The starting design is a nanobody modelled against the ribosome hibernation promoting factor from Kiritimatiellota. Both the structures and the binding effects described here come from computation, not experiment.

Target: MQVHITGRHVEISDGIREHIYGKVERTLIDFPRVEDVRIILELQKLVHTAEVLVQGKKIHVEGKASSENMYTSIDDALTKAESQLRKQHQKVQDIHHHPAS

Starting design: QVQLQESGGGLVQAGGSLRLSCAASGQTFSISGMGWFRQAPGKEREFVALIYRSINATYYADSVQGRFTISRDNAETTVYLQMNSLKPEDTAVYYCAAADPSGPPGRDNMDYWGQGTQVTVSS

Predicted complex (target, then binder):
Amino acid sequence: MQVHITGRHVEISDGIREHIYGKVERTLIDFPRVEDVRIILELQKLVHTAEVLVQGKKIHVEGKASSENMYTSIDDALTKAESQLRKQHQKVQDIHHHPAS
Amino acid sequence: QVQLQESGGGLVQAGGSLRLSCAASGQTFSISGMGWFRQAPGKEREFVALIYRSINATYYADSVQGRFTISRDNAETTVYLQMNSLKPEDTAVYYCAAADPSGPPGRDNMDYWGQGTQVTVSS
Repeated sequence: MQVHITGRHVEISDGIREHIYGKVERTLIDFPRVEDVRIILELQKLVHTAEVLVQGKKIHVEGKASSENMYTSIDDALTKAESQLRKQHQKVQDIHHHPAS
Repeated sequence: QVQLQESGGGLVQAGGSLRLSCAASGQTFSISGMGWFRQAPGKEREFVALIYRSINATYYADSVQGRFTISRDNAETTVYLQMNSLKPEDTAVYYCAAADPSGPPGRDNMDYWGQGTQVTVSS
């Protein structure tokens, strides 16, 4: 999978980049259909926002979080995206497995 | 449990090249990233290169950028370090390392270590 990190009014330090790569690897290792992860980091008036877009084969989910700490916002955004991936997986399973009453 | 076995070390003249290999065995599906570190005599172990399992990305120490290339095989159980334009200051014991998925892989977060292979670059 490819990972793209964009900063809006914030520089992407080596520390932030390594944190993102490690967390993405750990979070998405169980989802081999993921092909692209886009992460947008923004700092506006001390609000640190992270937005995560996860795309792949039949995959299109997002996670967004804001806090006073960019590392916390990244972690929370990835957790939300993971949750959406698991919900989307369960929804596809329910559609294909519809018991007749 | 993961076992790491390095090979490819040796003696080479300055300006030469070597290719190190690291074979992982055991529960290799649990590896989230692999890397190379080195330790010269009288110095602390330092980071050299990192490759992720799922992310198509590599990362290098500044001292080796443009001269060394980390890569992996298709099965992602063997990692290579191609070392070009070698200098006497590259002389060190080179260690392979791997991280499991319980933590993010990084220069400060490696769970498994090989025994090391000696690389000696003569002037």

Numbering runs sequentially along each chain, without an antibody scheme. The binder's CDR2 loop forms backbone hydrogen bonds with the target's M1 and lies against a helix at Y21, V24 and E25. CDR3 meets the same helix at G22, E25 and R26, and its R107 makes a salt bridge with the target's E18.

## Round 1: I55V

Q: I55 in CDR2 rests against the target's M1, V3, Y21, V24 and E25. Would skipping I55V mean missing a better binder?

A: Yes, it is predicted to bind better, and it is carried forward. Valine keeps those contacts and the backbone hydrogen bond to E25, while the binder's P104 now reaches the target's K23. The smaller branched side chain may fit this largely hydrophobic patch more comfortably.

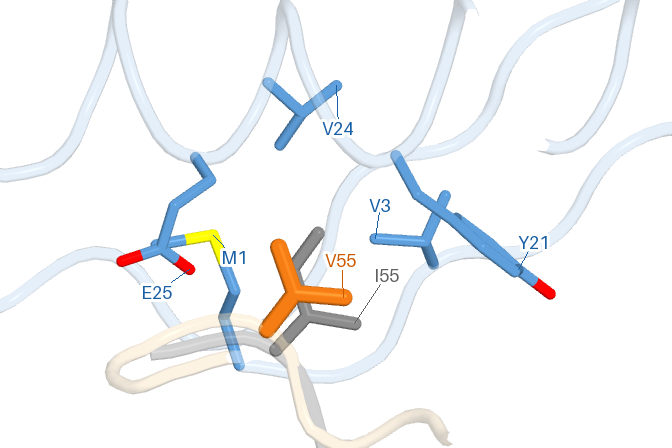
I55V beside the target's M1, V3, Y21, V24 and E25, with the old side chain gray, the new one orange and target residues blue. The close-ups each come from a single predicted structure, whose polar contacts are dashed; the discussion ignores those that don't recur across predictions.

## Round 2: S32P, Y52M, Y59D

Q: S32 in CDR1 grazes the target's E25 and I29. In CDR2, Y52 lies against Y21 and E25, while Y59 touches D14 and E18 and hydrogen-bonds to D14's backbone. Do S32P, Y52M and Y59D weaken or strengthen the grip?

A: They weaken the predicted grip greatly, leaving no reliable pose. Losing two aromatic rings and placing aspartate near acidic target residues could both hurt, but the effects cannot be separated.

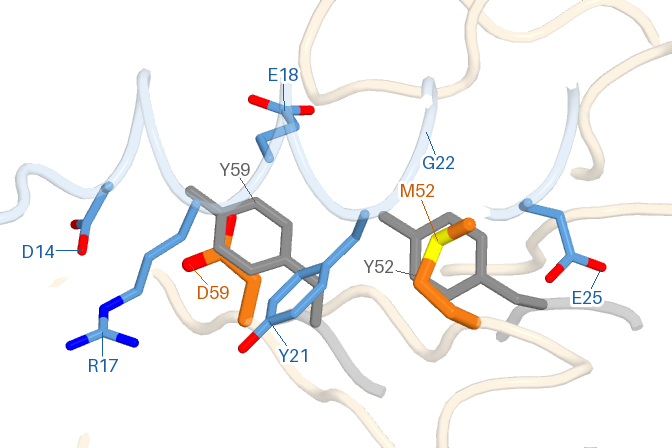
Y52M and Y59D near the target's D14, E18, Y21 and E25.

## Round 3: N56H, P104K

Q: N56 in CDR2 bonds backbone to backbone with the target's M1 and touches Q2. P104 in CDR3 rests on G22 and K23. How does N56H with P104K compare with the best design so far?

A: It is expected to underperform. H56 keeps the backbone bond and adds a hydrogen bond to Q2, but K104 finds no lasting contact, and the binder's S54 loses a hydrogen bond to E25. Lysine may be unwelcome near the target's positive K23 and R26.

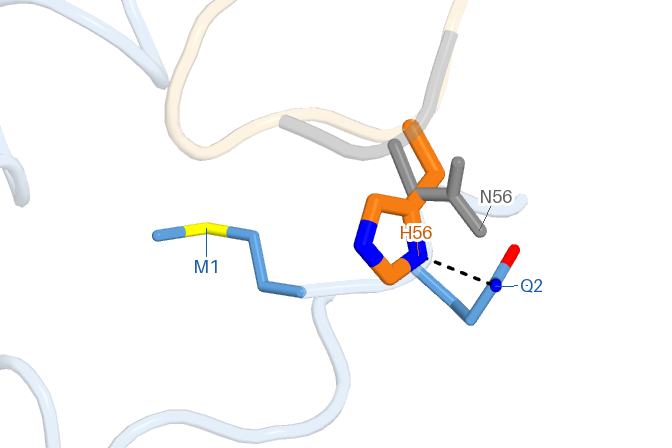
N56H beside the target's M1 and Q2.

## Round 4: S32W, S102R

Q: S32 brushes the target's E25 and I29, and S102 in CDR3 brushes R26. Do S32W and S102R make a better binder?

A: No, a far worse one in the prediction, which cannot place it with confidence. Tryptophan may crowd the edge of the interface, or arginine may repel the target's R26.

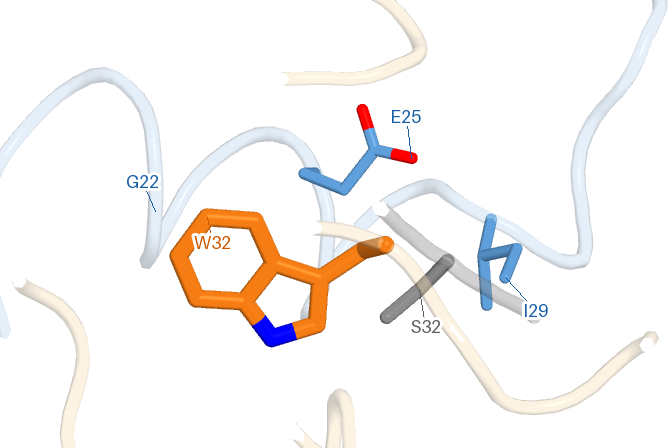
S32W near the target's G22, E25 and I29.

## Round 5: P104V

Q: P104 sits against the target's G22 and K23. Would passing over P104V cost us a better binder?

A: No, predicted binding is about the same, so the best design so far stands. Valine keeps both contacts and reaches the target's R26, while the binder's S54 loses a hydrogen bond to E25. Proline's ring appears dispensable here when another compact, nonpolar side chain replaces it.

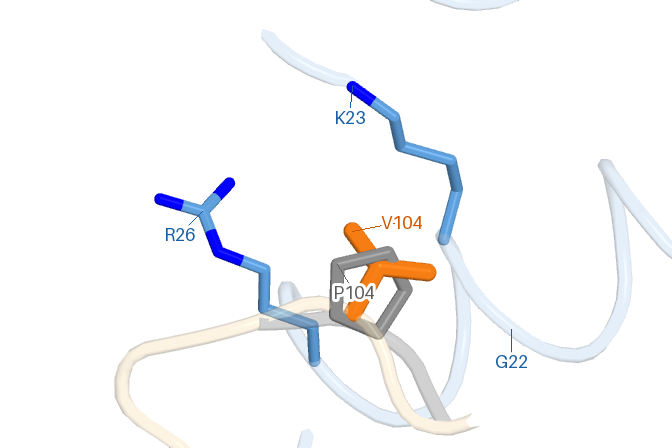
P104V with the target's G22, K23 and R26.

## Round 6: P105N, G106N

Q: In CDR3, P105 covers the target's G22 and E25, and G106 hardly reaches E18. Do P105N and G106N loosen or tighten the hold?

A: They loosen the predicted hold. N106 now touches E18, but N105 retains only G22, and the binder's P104 slips off that residue. Despite some new contacts elsewhere, the loop may fit less well without proline's rigidity or glycine's freedom to turn.

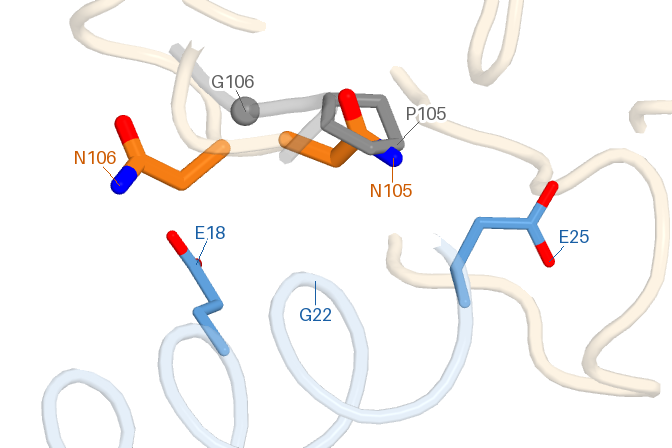
P105N and G106N beside the target's E18, G22 and E25.

## Round 7: S102P, G106Y

Q: S102 and G106 make only glancing contact with the target's R26 and E18, respectively. How does S102P with G106Y measure up to the best design so far?

A: It is predicted to fall far short, with no dependable pose. Proline restricts the backbone and tyrosine adds bulk where there was no side chain, so either could distort CDR3.

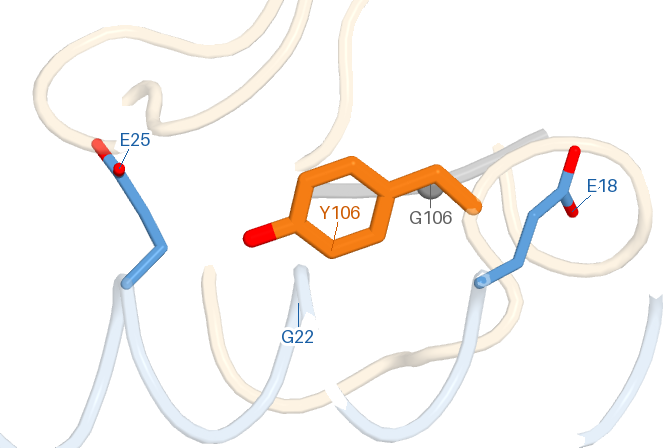
G106Y near the target's E18, G22 and E25.

## Round 8: R53H, V55Y, N56T

Q: In CDR2, R53 skims the target's E25, V55 fills the patch around M1, V3, Y21, V24 and E25, and N56 meets M1 and Q2. Do R53H, V55Y and N56T improve the binder?

A: No, predicted binding is far worse, and the pose becomes uncertain. Tyrosine may be too large for a site that favors valine over isoleucine, though the other edits could contribute.

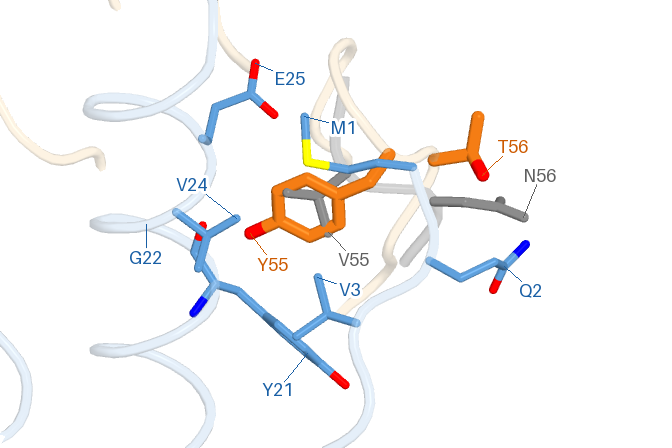
V55Y and N56T overlaid on the earlier design's pose, near the target's M1, Q2, V3, Y21 and V24.

## Round 9: S32Y, P104Y

Q: S32 lies just within reach of the target's E25 and I29, and P104 rests on G22 and K23. Would we miss a better binder by leaving out S32Y with P104Y?

A: No, predicted binding declines. Y32 settles against I29 and Y104 keeps proline's partners. The binder's S54 loses a hydrogen bond to E25, but that also happens without penalty in round 5, so the contacts do not explain the decline.

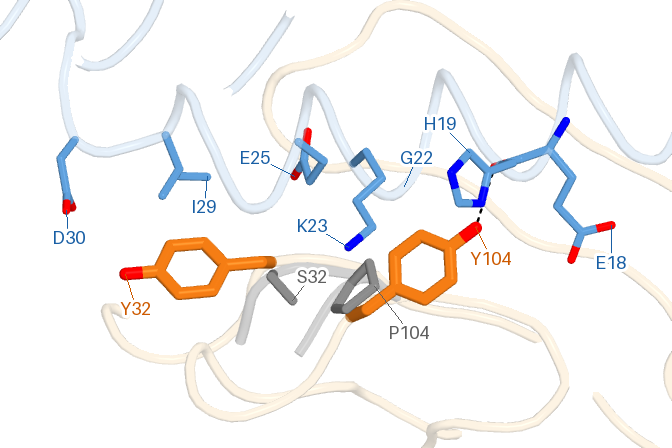
P104Y and S32Y near the target's G22, K23, E25 and I29.

## Round 10: P101E, P104R

Q: P101 in CDR3 makes a backbone hydrogen bond to the target's R26, and P104 touches G22 and K23. Do P101E and P104R weaken or strengthen the grip?

A: They weaken it in the model. E101 loses the bond and only grazes R26 and I29, forming no salt bridge, while R104 keeps just G22. As in round 3, a positive residue at 104 may sit poorly beside the target's K23.

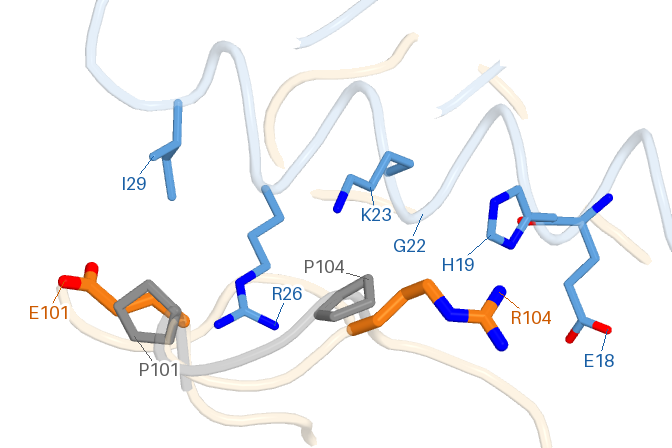
P104R and P101E near the target's G22, K23, R26 and I29.

## Round 11: S32P, Y52W

Q: S32 lightly touches the target's E25 and I29, while Y52 presses against Y21 and E25. How does S32P with Y52W compare with the best design so far?

A: It is expected to do far worse, and no trustworthy pose emerges. Tryptophan may not fit tyrosine's space, but S32P also appears in round 2 and could itself disturb CDR1.

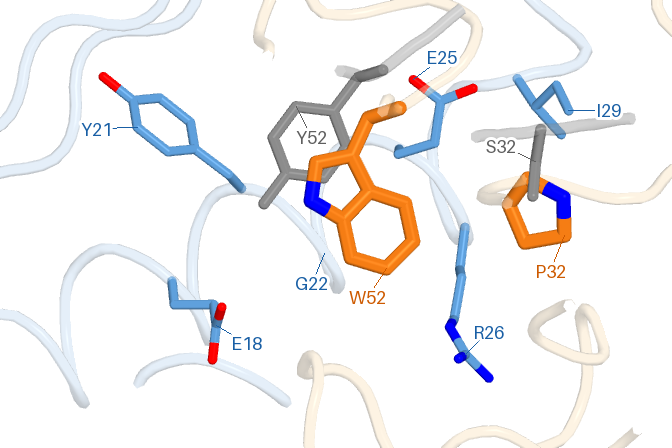
Y52W and S32P near the target's Y21, E25 and I29.

## Round 12: Y52R, S54K, N56L

Q: Y52 contacts the target's Y21 and E25, S54 hydrogen-bonds to M1 and E25, and N56 meets M1 and Q2. Do Y52R, S54K and N56L make a better binder?

A: No, they are predicted to make a far worse one, without a convincing pose. Losing Y52 is again a suspect, but with so much of CDR2 altered, no single edit can be blamed.

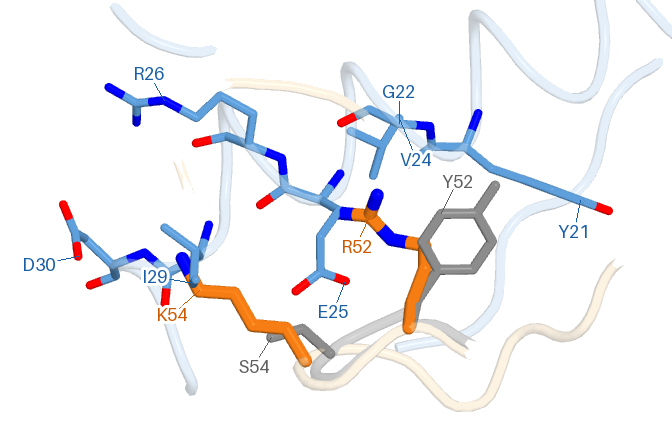
Y52R and S54K overlaid on the earlier design's pose, near the target's Y21, E25 and I29.

## Round 13: S54K, P101V, P104V

Q: S54 hydrogen-bonds to the target's M1 and E25, P101 bonds to R26, and P104 touches G22 and K23. Would setting aside S54K, P101V and P104V mean missing a better binder?

A: Yes, predicted binding is far better, and all three are carried forward. K54 keeps the backbone bonds, gives up serine's side-chain bond, and lies along the target's M1, E25 and I29. V101 trades its bond for contact with I29, and V104 reaches R26. Added nonpolar contact around I29 is a plausible reason. Since P104V alone changes little, the gain presumably needs one or both of the other edits.

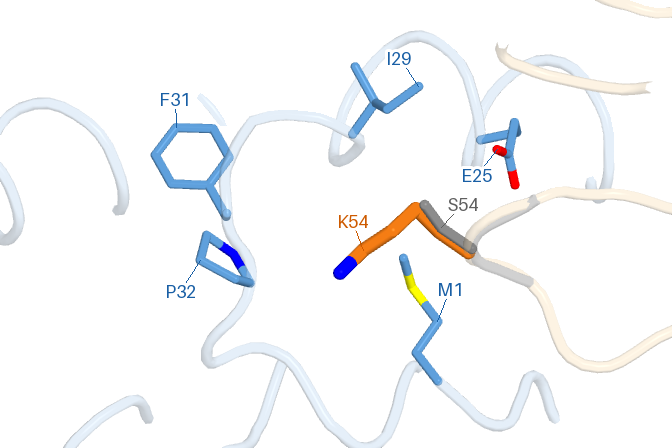
S54K with the target's M1, E25 and I29.

## Round 14: R107N

Q: R107 in CDR3 holds the target's E18 through a salt bridge and a backbone hydrogen bond. Does R107N loosen or tighten the hold?

A: It loosens the predicted hold greatly. N107 makes no stable contact, the binder's V104 leaves K23 and R26, and P105 leaves G22. Asparagine lacks arginine's reach and charge, so the salt bridge probably anchors this whole stretch of loop.

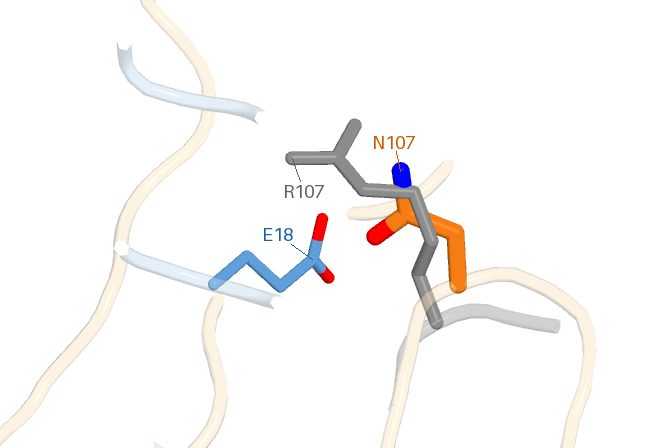
R107N beside the target's E18.

## Round 15: Y59S, S102N

Q: Y59 now rests on the target's E18, and S102 makes a backbone hydrogen bond to R26. How does Y59S with S102N fare against the best design so far?

A: It is predicted to outperform it, and both edits are kept. S59 stays against E18 and adds a hydrogen bond to it, while N102 preserves the bond to R26. The binder's R107 loses its backbone bond to E18 but keeps the salt bridge. A small hydroxyl side chain may suit the glutamate better than a bulky ring, though neither edit is tested alone.

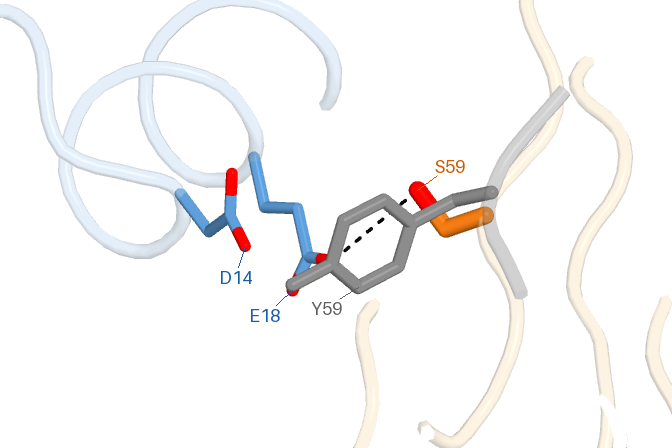
Y59S near the target's D14 and E18.

## Round 16: Y52K

Q: Y52 still lies against the target's Y21 and E25. Does Y52K improve the binder?

A: No, predicted binding is far worse, with no credible pose. Lysine could in principle pair with E25, yet this lone edit suggests that tyrosine's shape matters more. That fits the poor results of the variants carrying methionine, tryptophan or arginine here.

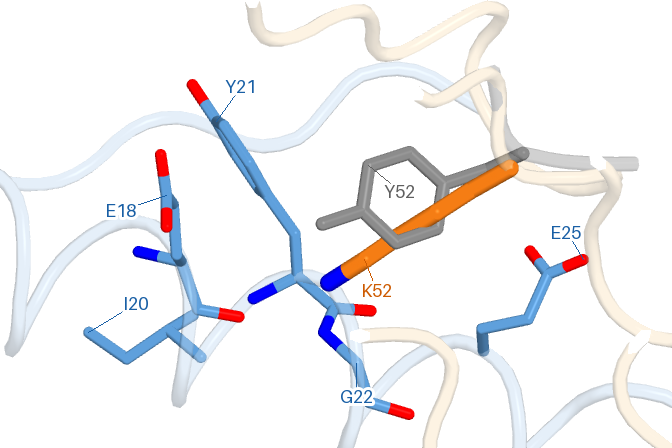
Y52K overlaid on the earlier design's pose, near the target's E18, Y21 and E25.

## What the target asks of a binder

The best design overall comes from round 15 and carries S54K, I55V, Y59S, P101V, S102N and P104V. It is predicted to bind far better than the start, with a confidently modelled interface.

Final design: QVQLQESGGGLVQAGGSLRLSCAASGQTFSISGMGWFRQAPGKEREFVALIYRKVNATSYADSVQGRFTISRDNAETTVYLQMNSLKPEDTAVYYCAAADVNGVPGRDNMDYWGQGTQVTVSS

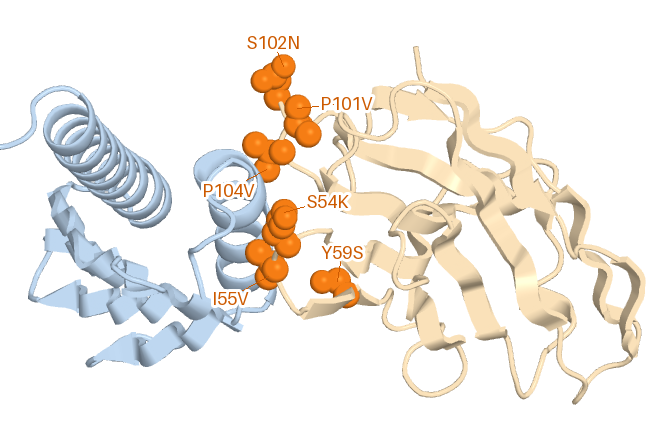
The final complex, with the target pale blue, the binder pale orange and side chains that differ from the start as orange spheres.

The predictions favor tyrosine at binder position 52 against the target's Y21 and E25, a compact valine at 55 in the hydrophobic patch, and arginine at 107 paired with E18. Binder positions 54 and 56 hold the target's M1 through their backbones. With support only from combined edits, the predictions also favor K54 and V101 against the target's I29, and S59 at E18 together with N102 at R26. Position 104 accepts proline or valine.

They argue most clearly against replacing Y52 or R107. More tentatively, they disfavor large rings at 32, 55 and 106, proline at 32 or 102, positive or bulky side chains at 104, and changing the P105–G106 pair.